Changes to a minibinder against a bacterial PilT domain protein

Target, the PilT domain protein: MKLLLDTHIVLWWLGMPERLRPEVHRTIADSDNLVFFSAVNSWEIAIKVSLGKLPVLDLEEMHRDLEKDYIRPLPVLPEHTQALVDLPWLHKDPFDRLLLAQAQHEELTLVTRDEAILAYPVSLLQG

Starting binder, 76 residues: RARRLARYLKKPTEQSLPYIEIAEEFVERGLPYDEDSLEALEEIAEEIAEARGVDDLEDALIMAVAYFLKALEEAQ

The site on the target has a nonpolar middle, formed by L11, W12, L14, M16 and the loop residues L54, P55 and L57. H8 and the basic R19, K48, K53 and R113 border it, as do the acidic E18, E44, E61, D65 and D69. The starting binder lays helix 4 across target H8, L11, W12 and L54, while helix 1 and the following loop run along target L14, V56 to D58, and the helix carrying E61 and D65. All structures here are models, so every effect on binding should be read as a prediction and not a measurement. Each mutant is compared with the baseline, the best design up to that point.

1. The binder changes A2->T, S16->W, Y19->W and I62->D are together computed to be strongly unfavorable. In the baseline, binder A2 rests on target P17, S16 grazes target P55, and Y19 lies against that proline while hydrogen bonding to the target K53 backbone. Binder I62 sits on target L11 and W12, where burying a carboxylate is probably costly. The mutant cannot be placed reliably on the target, however, and any of the changes could contribute.

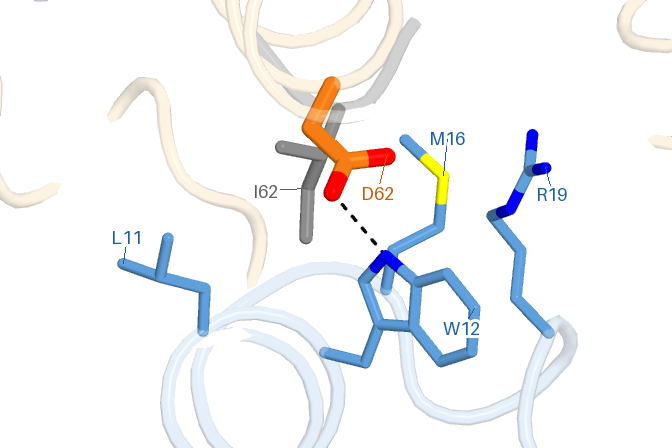
Binder I62->D beside target L11, W12, M16 and R19, with the old side chain in gray, the new one in orange and target residues in blue. Only one of the repeated predictions is pictured each time, with dashes for its possible hydrogen bonds; the text follows the consensus of the predictions, so the two can differ.

2. On its own, L5->D is computed to be highly unfavorable. Binder L5, in helix 1, lies against target L14 and G15 and makes a backbone hydrogen bond with L14. No dependable bound arrangement emerges with aspartate. It could in principle make the same backbone bond, so the likely problem is a short, charged side chain on a nonpolar patch.

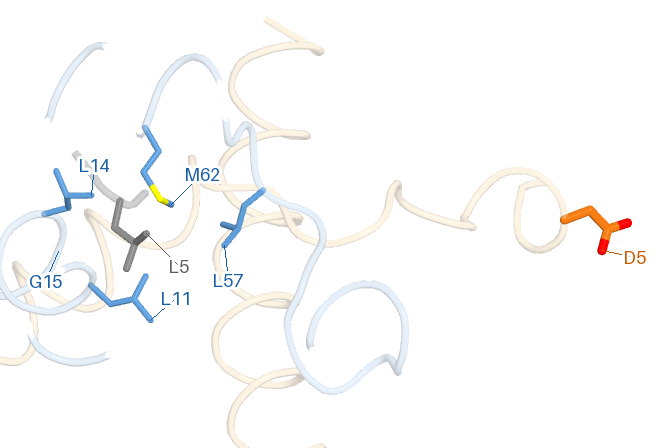
Binder L5->D, laid onto the baseline pose, near target L11, L14, G15 and L57.

3. A mutant with A2->L, R4->F, L61->A and L69->F is computed to be very unfavorable. Its position on the target is uncertain. Phenylalanine cannot keep the salt bridge from binder R4 to target D69, and alanine offers target W12 and R19 much less surface than binder L61 does. The other changes add bulk near target P17 and G15, and the effects cannot be separated.

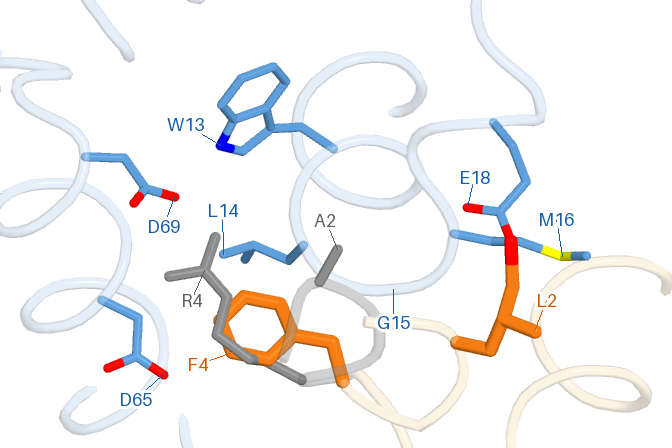
Binder R4->F and A2->L with target L14, G15, E18, D65 and D69.

4. D59->R is computed to be unfavorable by a wide margin. Binder D59, in helix 4, forms a salt bridge with target K48, hydrogen bonds to target H8 and touches target L54. The arginine mutant yields no trustworthy complex, plausibly because a long positive side chain now faces the lysine.

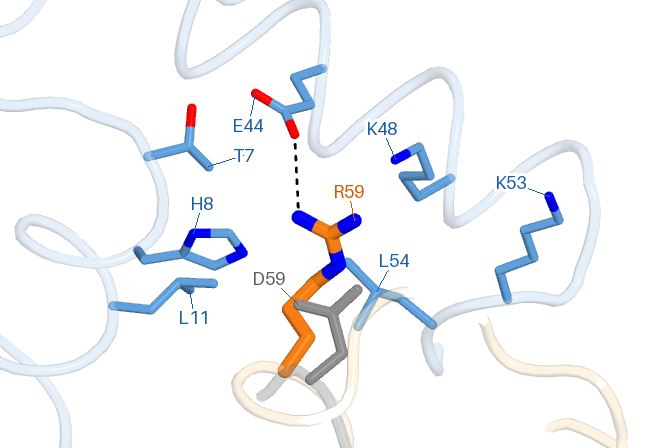
Binder D59->R among target H8, E44, K48 and L54.

5. Pairing R7->Y with S16->V is computed to be strongly unfavorable. Binder R7 forms salt bridges with target E61 and D65, whereas binder S16 only brushes target P55. Losing the positive charge may matter, as may placing a branched valine in helix 2, but the modeled complex is too uncertain to decide.

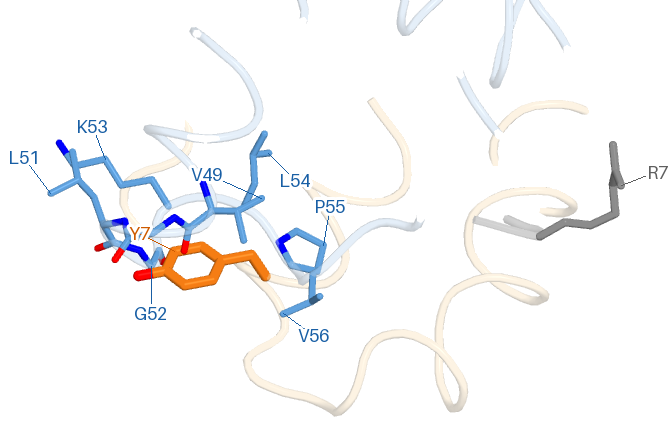
Binder R7->Y, overlaid on the baseline pose, with target residues V49 to V56 drawn.

6. Made together, A2->Y, R3->T, L5->H and Q15->V are computed to be highly unfavorable. In the baseline, these binder positions meet target P17, E18, the L14 and G15 patch, and G52, respectively. Threonine lacks the charge for the salt bridge to E18, and histidine is more polar than the leucine it replaces. Without a reliable placement, these remain only possible causes.

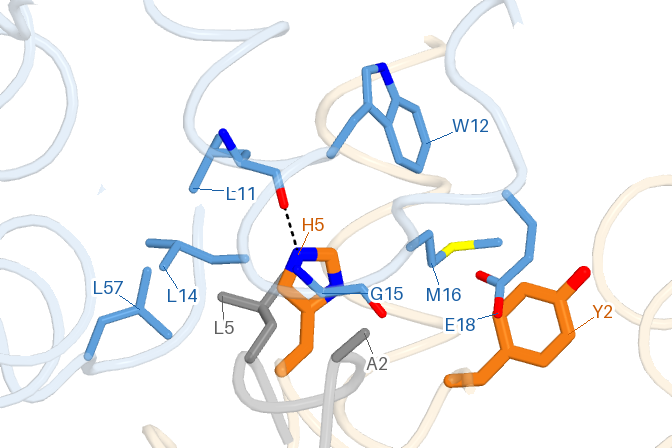
Binder L5->H and A2->Y near target L14, G15, M16 and E18.

7. The combination of L5->N and Y8->V is computed to be very unfavorable. Binder Y8 nestles among target L14, E61, M62 and D65 and hydrogen bonds to D65. Valine has neither its reach nor its hydroxyl, and asparagine makes binder position 5 polar. No convincing complex results, which suggests that helix 1 loses its footing.

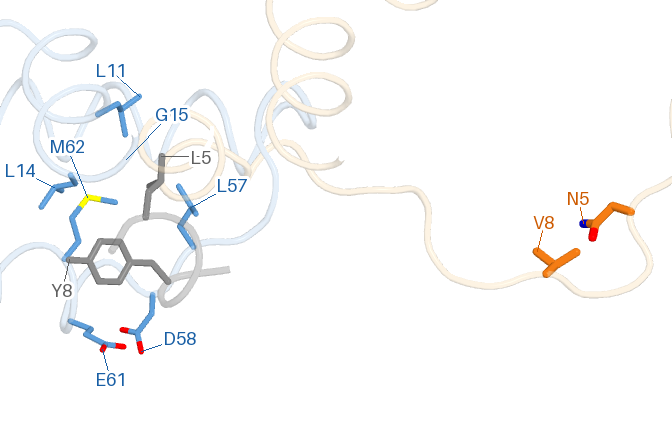
Binder Y8->V and L5->N, superimposed on the baseline pose, with target L14, G15, E61 and M62.

8. With R4->L, Q15->M, D59->T and Y67->L, the effect is computed to be strongly unfavorable. The changes remove the charges that pair with target D69 and K48, and alter the side chains resting on target G52 and P55. How this mutant would sit is unresolved, so no single loss can be blamed.

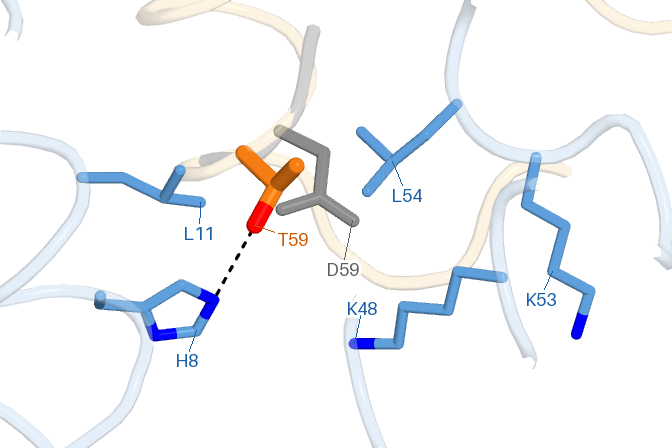
Binder D59->T beside target H8, K48, K53 and L54.

9. D56->A is computed to be roughly neutral, and the baseline stays as it is. Binder D56, in the loop before helix 4, hydrogen bonds to target H8 and forms a salt bridge with target K48, while alanine makes no lasting contact. Binder D59 keeps its own bridge to that lysine and now also lies against it, which may explain why the loop aspartate is dispensable.

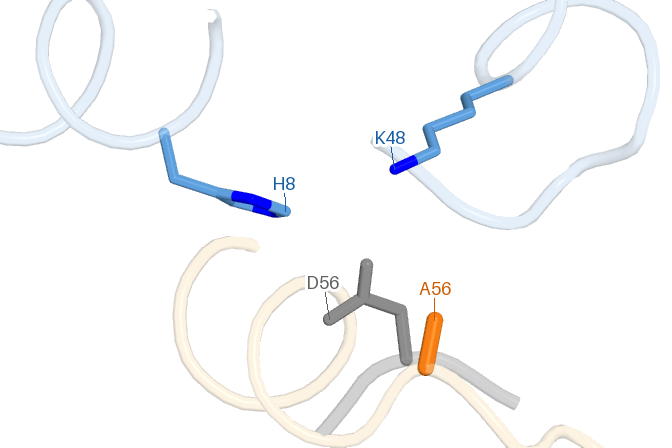
Binder D56->A with target H8 and K48.

10. R1->M with L61->F is computed to be favorable, and both changes enter the baseline. Binder position 1 has no persistent target contact before or after. Binder F61 lies on target W12 and R19, as the leucine does, and binder I62 gains contact with target L54, although binder Y19 loses its contacts with target K53 and P55. An aromatic ring may fit better against tryptophan and arginine, but neither change is tested alone.

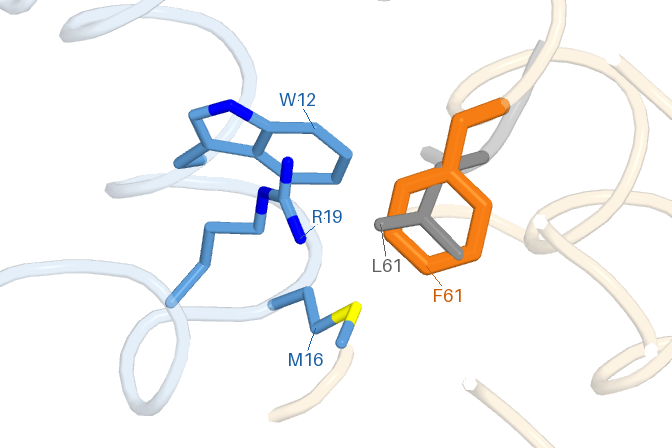
Binder L61->F against target W12, M16 and R19.

11. The single change M63->R is computed to be highly unfavorable. Binder M63 lies against target K53, L54 and P55. Arginine keeps those contacts and adds hydrogen bonds to the backbone of target G52 and K53. These presumably do not repay the cost of bringing a positive charge onto a largely nonpolar surface beside a lysine.

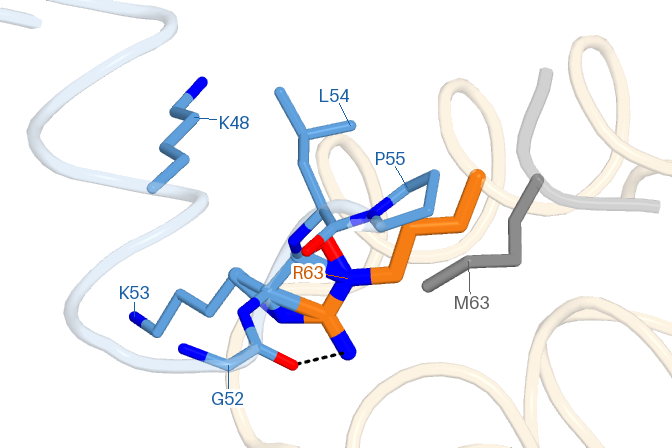
Binder M63->R near target G52, K53, L54 and P55.

12. For Y8->H, the result is computed to be very unfavorable. The binder's new histidine keeps the backbone bond to target D58, the hydrogen bond to target D65 and contact with target E61 and M62, but no longer reaches target L14. Binder R7 also loses its salt bridge to target E61. The larger tyrosine ring therefore seems to supply nonpolar contact that hydrogen bonding cannot replace.

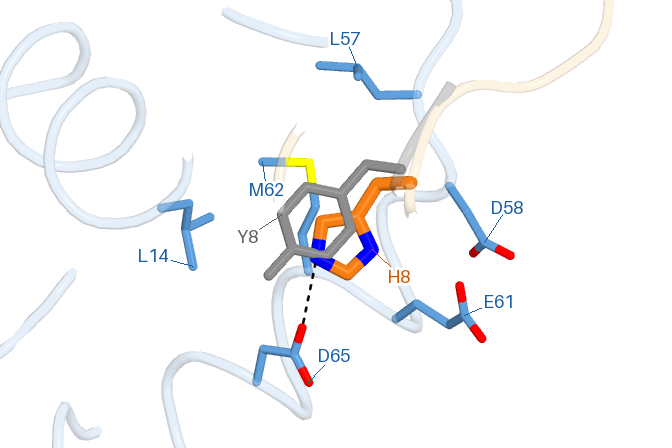
Binder Y8->H among target L14, D58, E61, M62 and D65.

13. Q15->A, S37->G, D59->E and M63->F are jointly computed to be favorable, and all are carried forward. Binder F63 keeps target L54 and P55 and trades target K53 for L11 and L57, covering more of the nonpolar middle. Binder E59 retains the salt bridge to target K48, though it loses the hydrogen bond to target H8 and approaches the like charge of target E44. Binder A15 still touches target G52, and position 37 stays off the interface. The phenylalanine's reach is a plausible source of the gain, but its share is not isolated.

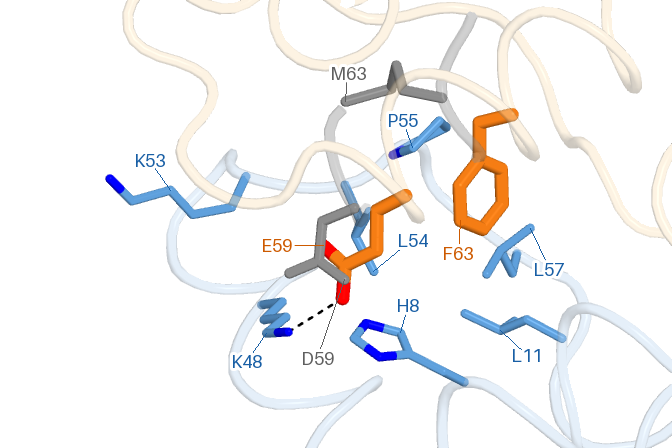
Binder D59->E and M63->F with target H8, L11, K48, L54, P55 and L57.

14. Combining S16->D with the reversion F63->M is computed to be strongly unfavorable. Methionine touches target L11, L54 and P55 but falls short of L57, and binder Y19 loses contact with target L54. This fits a preference for phenylalanine at binder position 63. However, binder D16 also presses a charge against target P55, which serine only skims, so either change could be responsible.

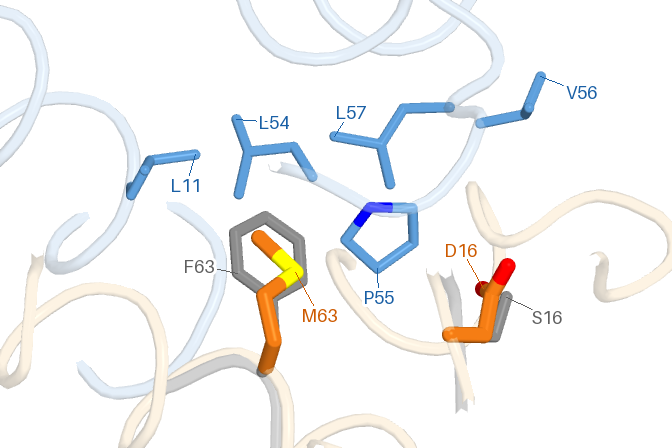
Binder F63->M and S16->D beside target L11, L54, P55 and L57.

15. E59->K is computed to be unfavorable to a large degree. The binder's lysine forms a salt bridge with target E44, hydrogen bonds to target H8 and touches target L11 and L54. It also replaces the bridge to target K48 with a close approach of like charges. Taken with D59->R, this suggests that complementing K48 matters more than complementing E44.

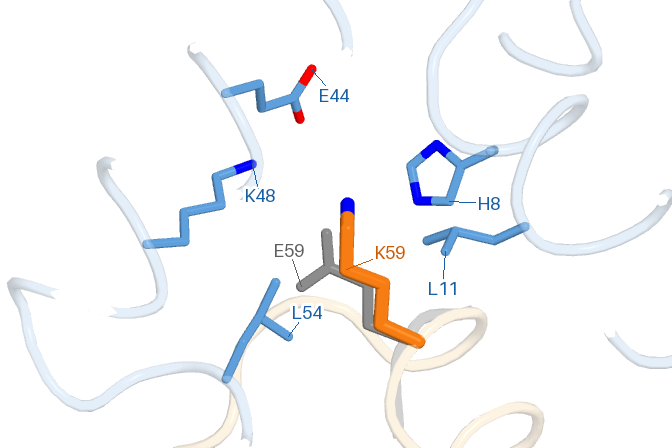
Binder E59->K among target H8, L11, E44, K48 and L54.

16. The mutant carrying R4->N, R7->E, D55->I and F63->L is computed to be highly unfavorable. No credible bound position is found. Helix 1 gives up the arginines that pair with target E61, D65 and D69, and presents a glutamate to those acids. The binder also loses an acid near target K53 and the ring spanning target L11 and L57, so several causes are possible.

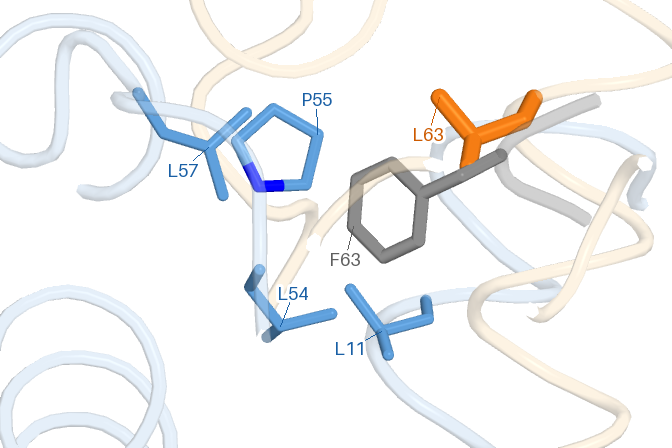
Binder F63->L, laid onto the baseline pose, with target L11, L54, P55 and L57.

17. By itself, Y33->W is computed to be favorable, and it joins the baseline. Binder Y33, in a loop, makes only glancing contact with target M16 and E18, whereas tryptophan settles onto M16. The larger ring probably covers the methionine better. The binder's N terminus shifts too: M1 meets target P17 and H25 and R3 meets target G15, while A2 leaves target P17 and R4 leaves target D65.

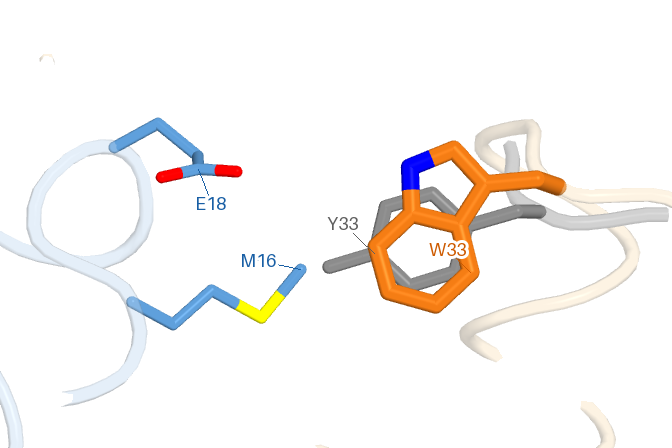
Binder Y33->W near target M16 and E18.

18. Together, R7->E and A15->L are computed to be very unfavorable. Binder R7 has only marginal contact with target E61 and D65 in this baseline, but a glutamate there could still be repelled. Leucine may also be too large for the spot where binder A15 meets target G52. The mutant has no reliable placement that would distinguish these explanations.

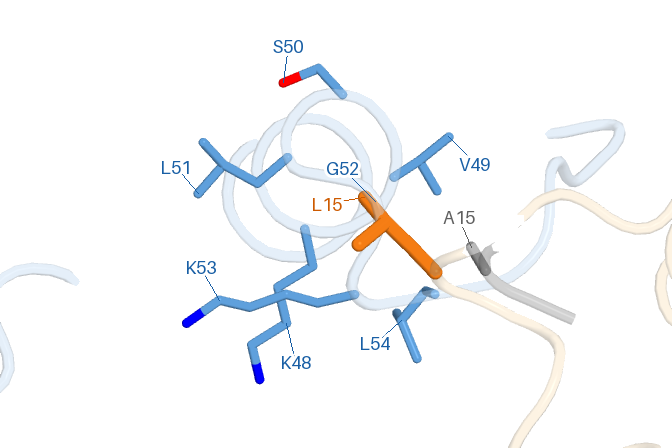
Binder A15->L, overlaid on the baseline pose, beside target L51, G52, K53 and L54.

The best design overall is mutant 17, which carries R1->M, Q15->A, Y33->W, S37->G, D59->E, L61->F and M63->F. Relative to the start, this set is computed to be strongly favorable, and its interface is predicted with confidence.

Final sequence: MARRLARYLKKPTEASLPYIEIAEEFVERGLPWDEDGLEALEEIAEEIAEARGVDDLEEAFIFAVAYFLKALEEAQ

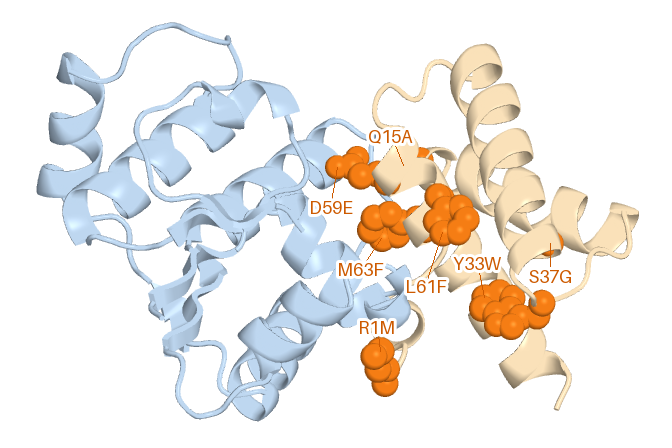
The whole final complex, with the target in pale blue, the binder in pale orange and side chains that differ from the start as orange spheres.

The predictions favor a binder that covers the target's nonpolar middle with large hydrophobic side chains. On helix 4, that means binder F61 over target W12, M16 and R19, binder I62 on target L11 and W12, and binder F63 across target L11, L54, P55 and L57, although support for these particular residues comes from combined changes. Single changes support tryptophan at binder position 33 against target M16, tyrosine at position 8 between target L14 and D65, and leucine over an acid at position 5, beside target G15.

At the rim, the predictions favor an acid at binder position 59 facing target K48, while the acid at position 56 can be spared. More tentatively, they favor keeping binder R4 and R7 near the target's acidic helix, and they accommodate a small residue at position 15 against target G52. The clearest things to avoid are positive charge at binder positions 59 and 63, negative charge at position 5 and a smaller, more polar ring at position 8. Added hydrogen bonds or salt bridges are not predicted to rescue a side chain whose charge suits its surroundings poorly.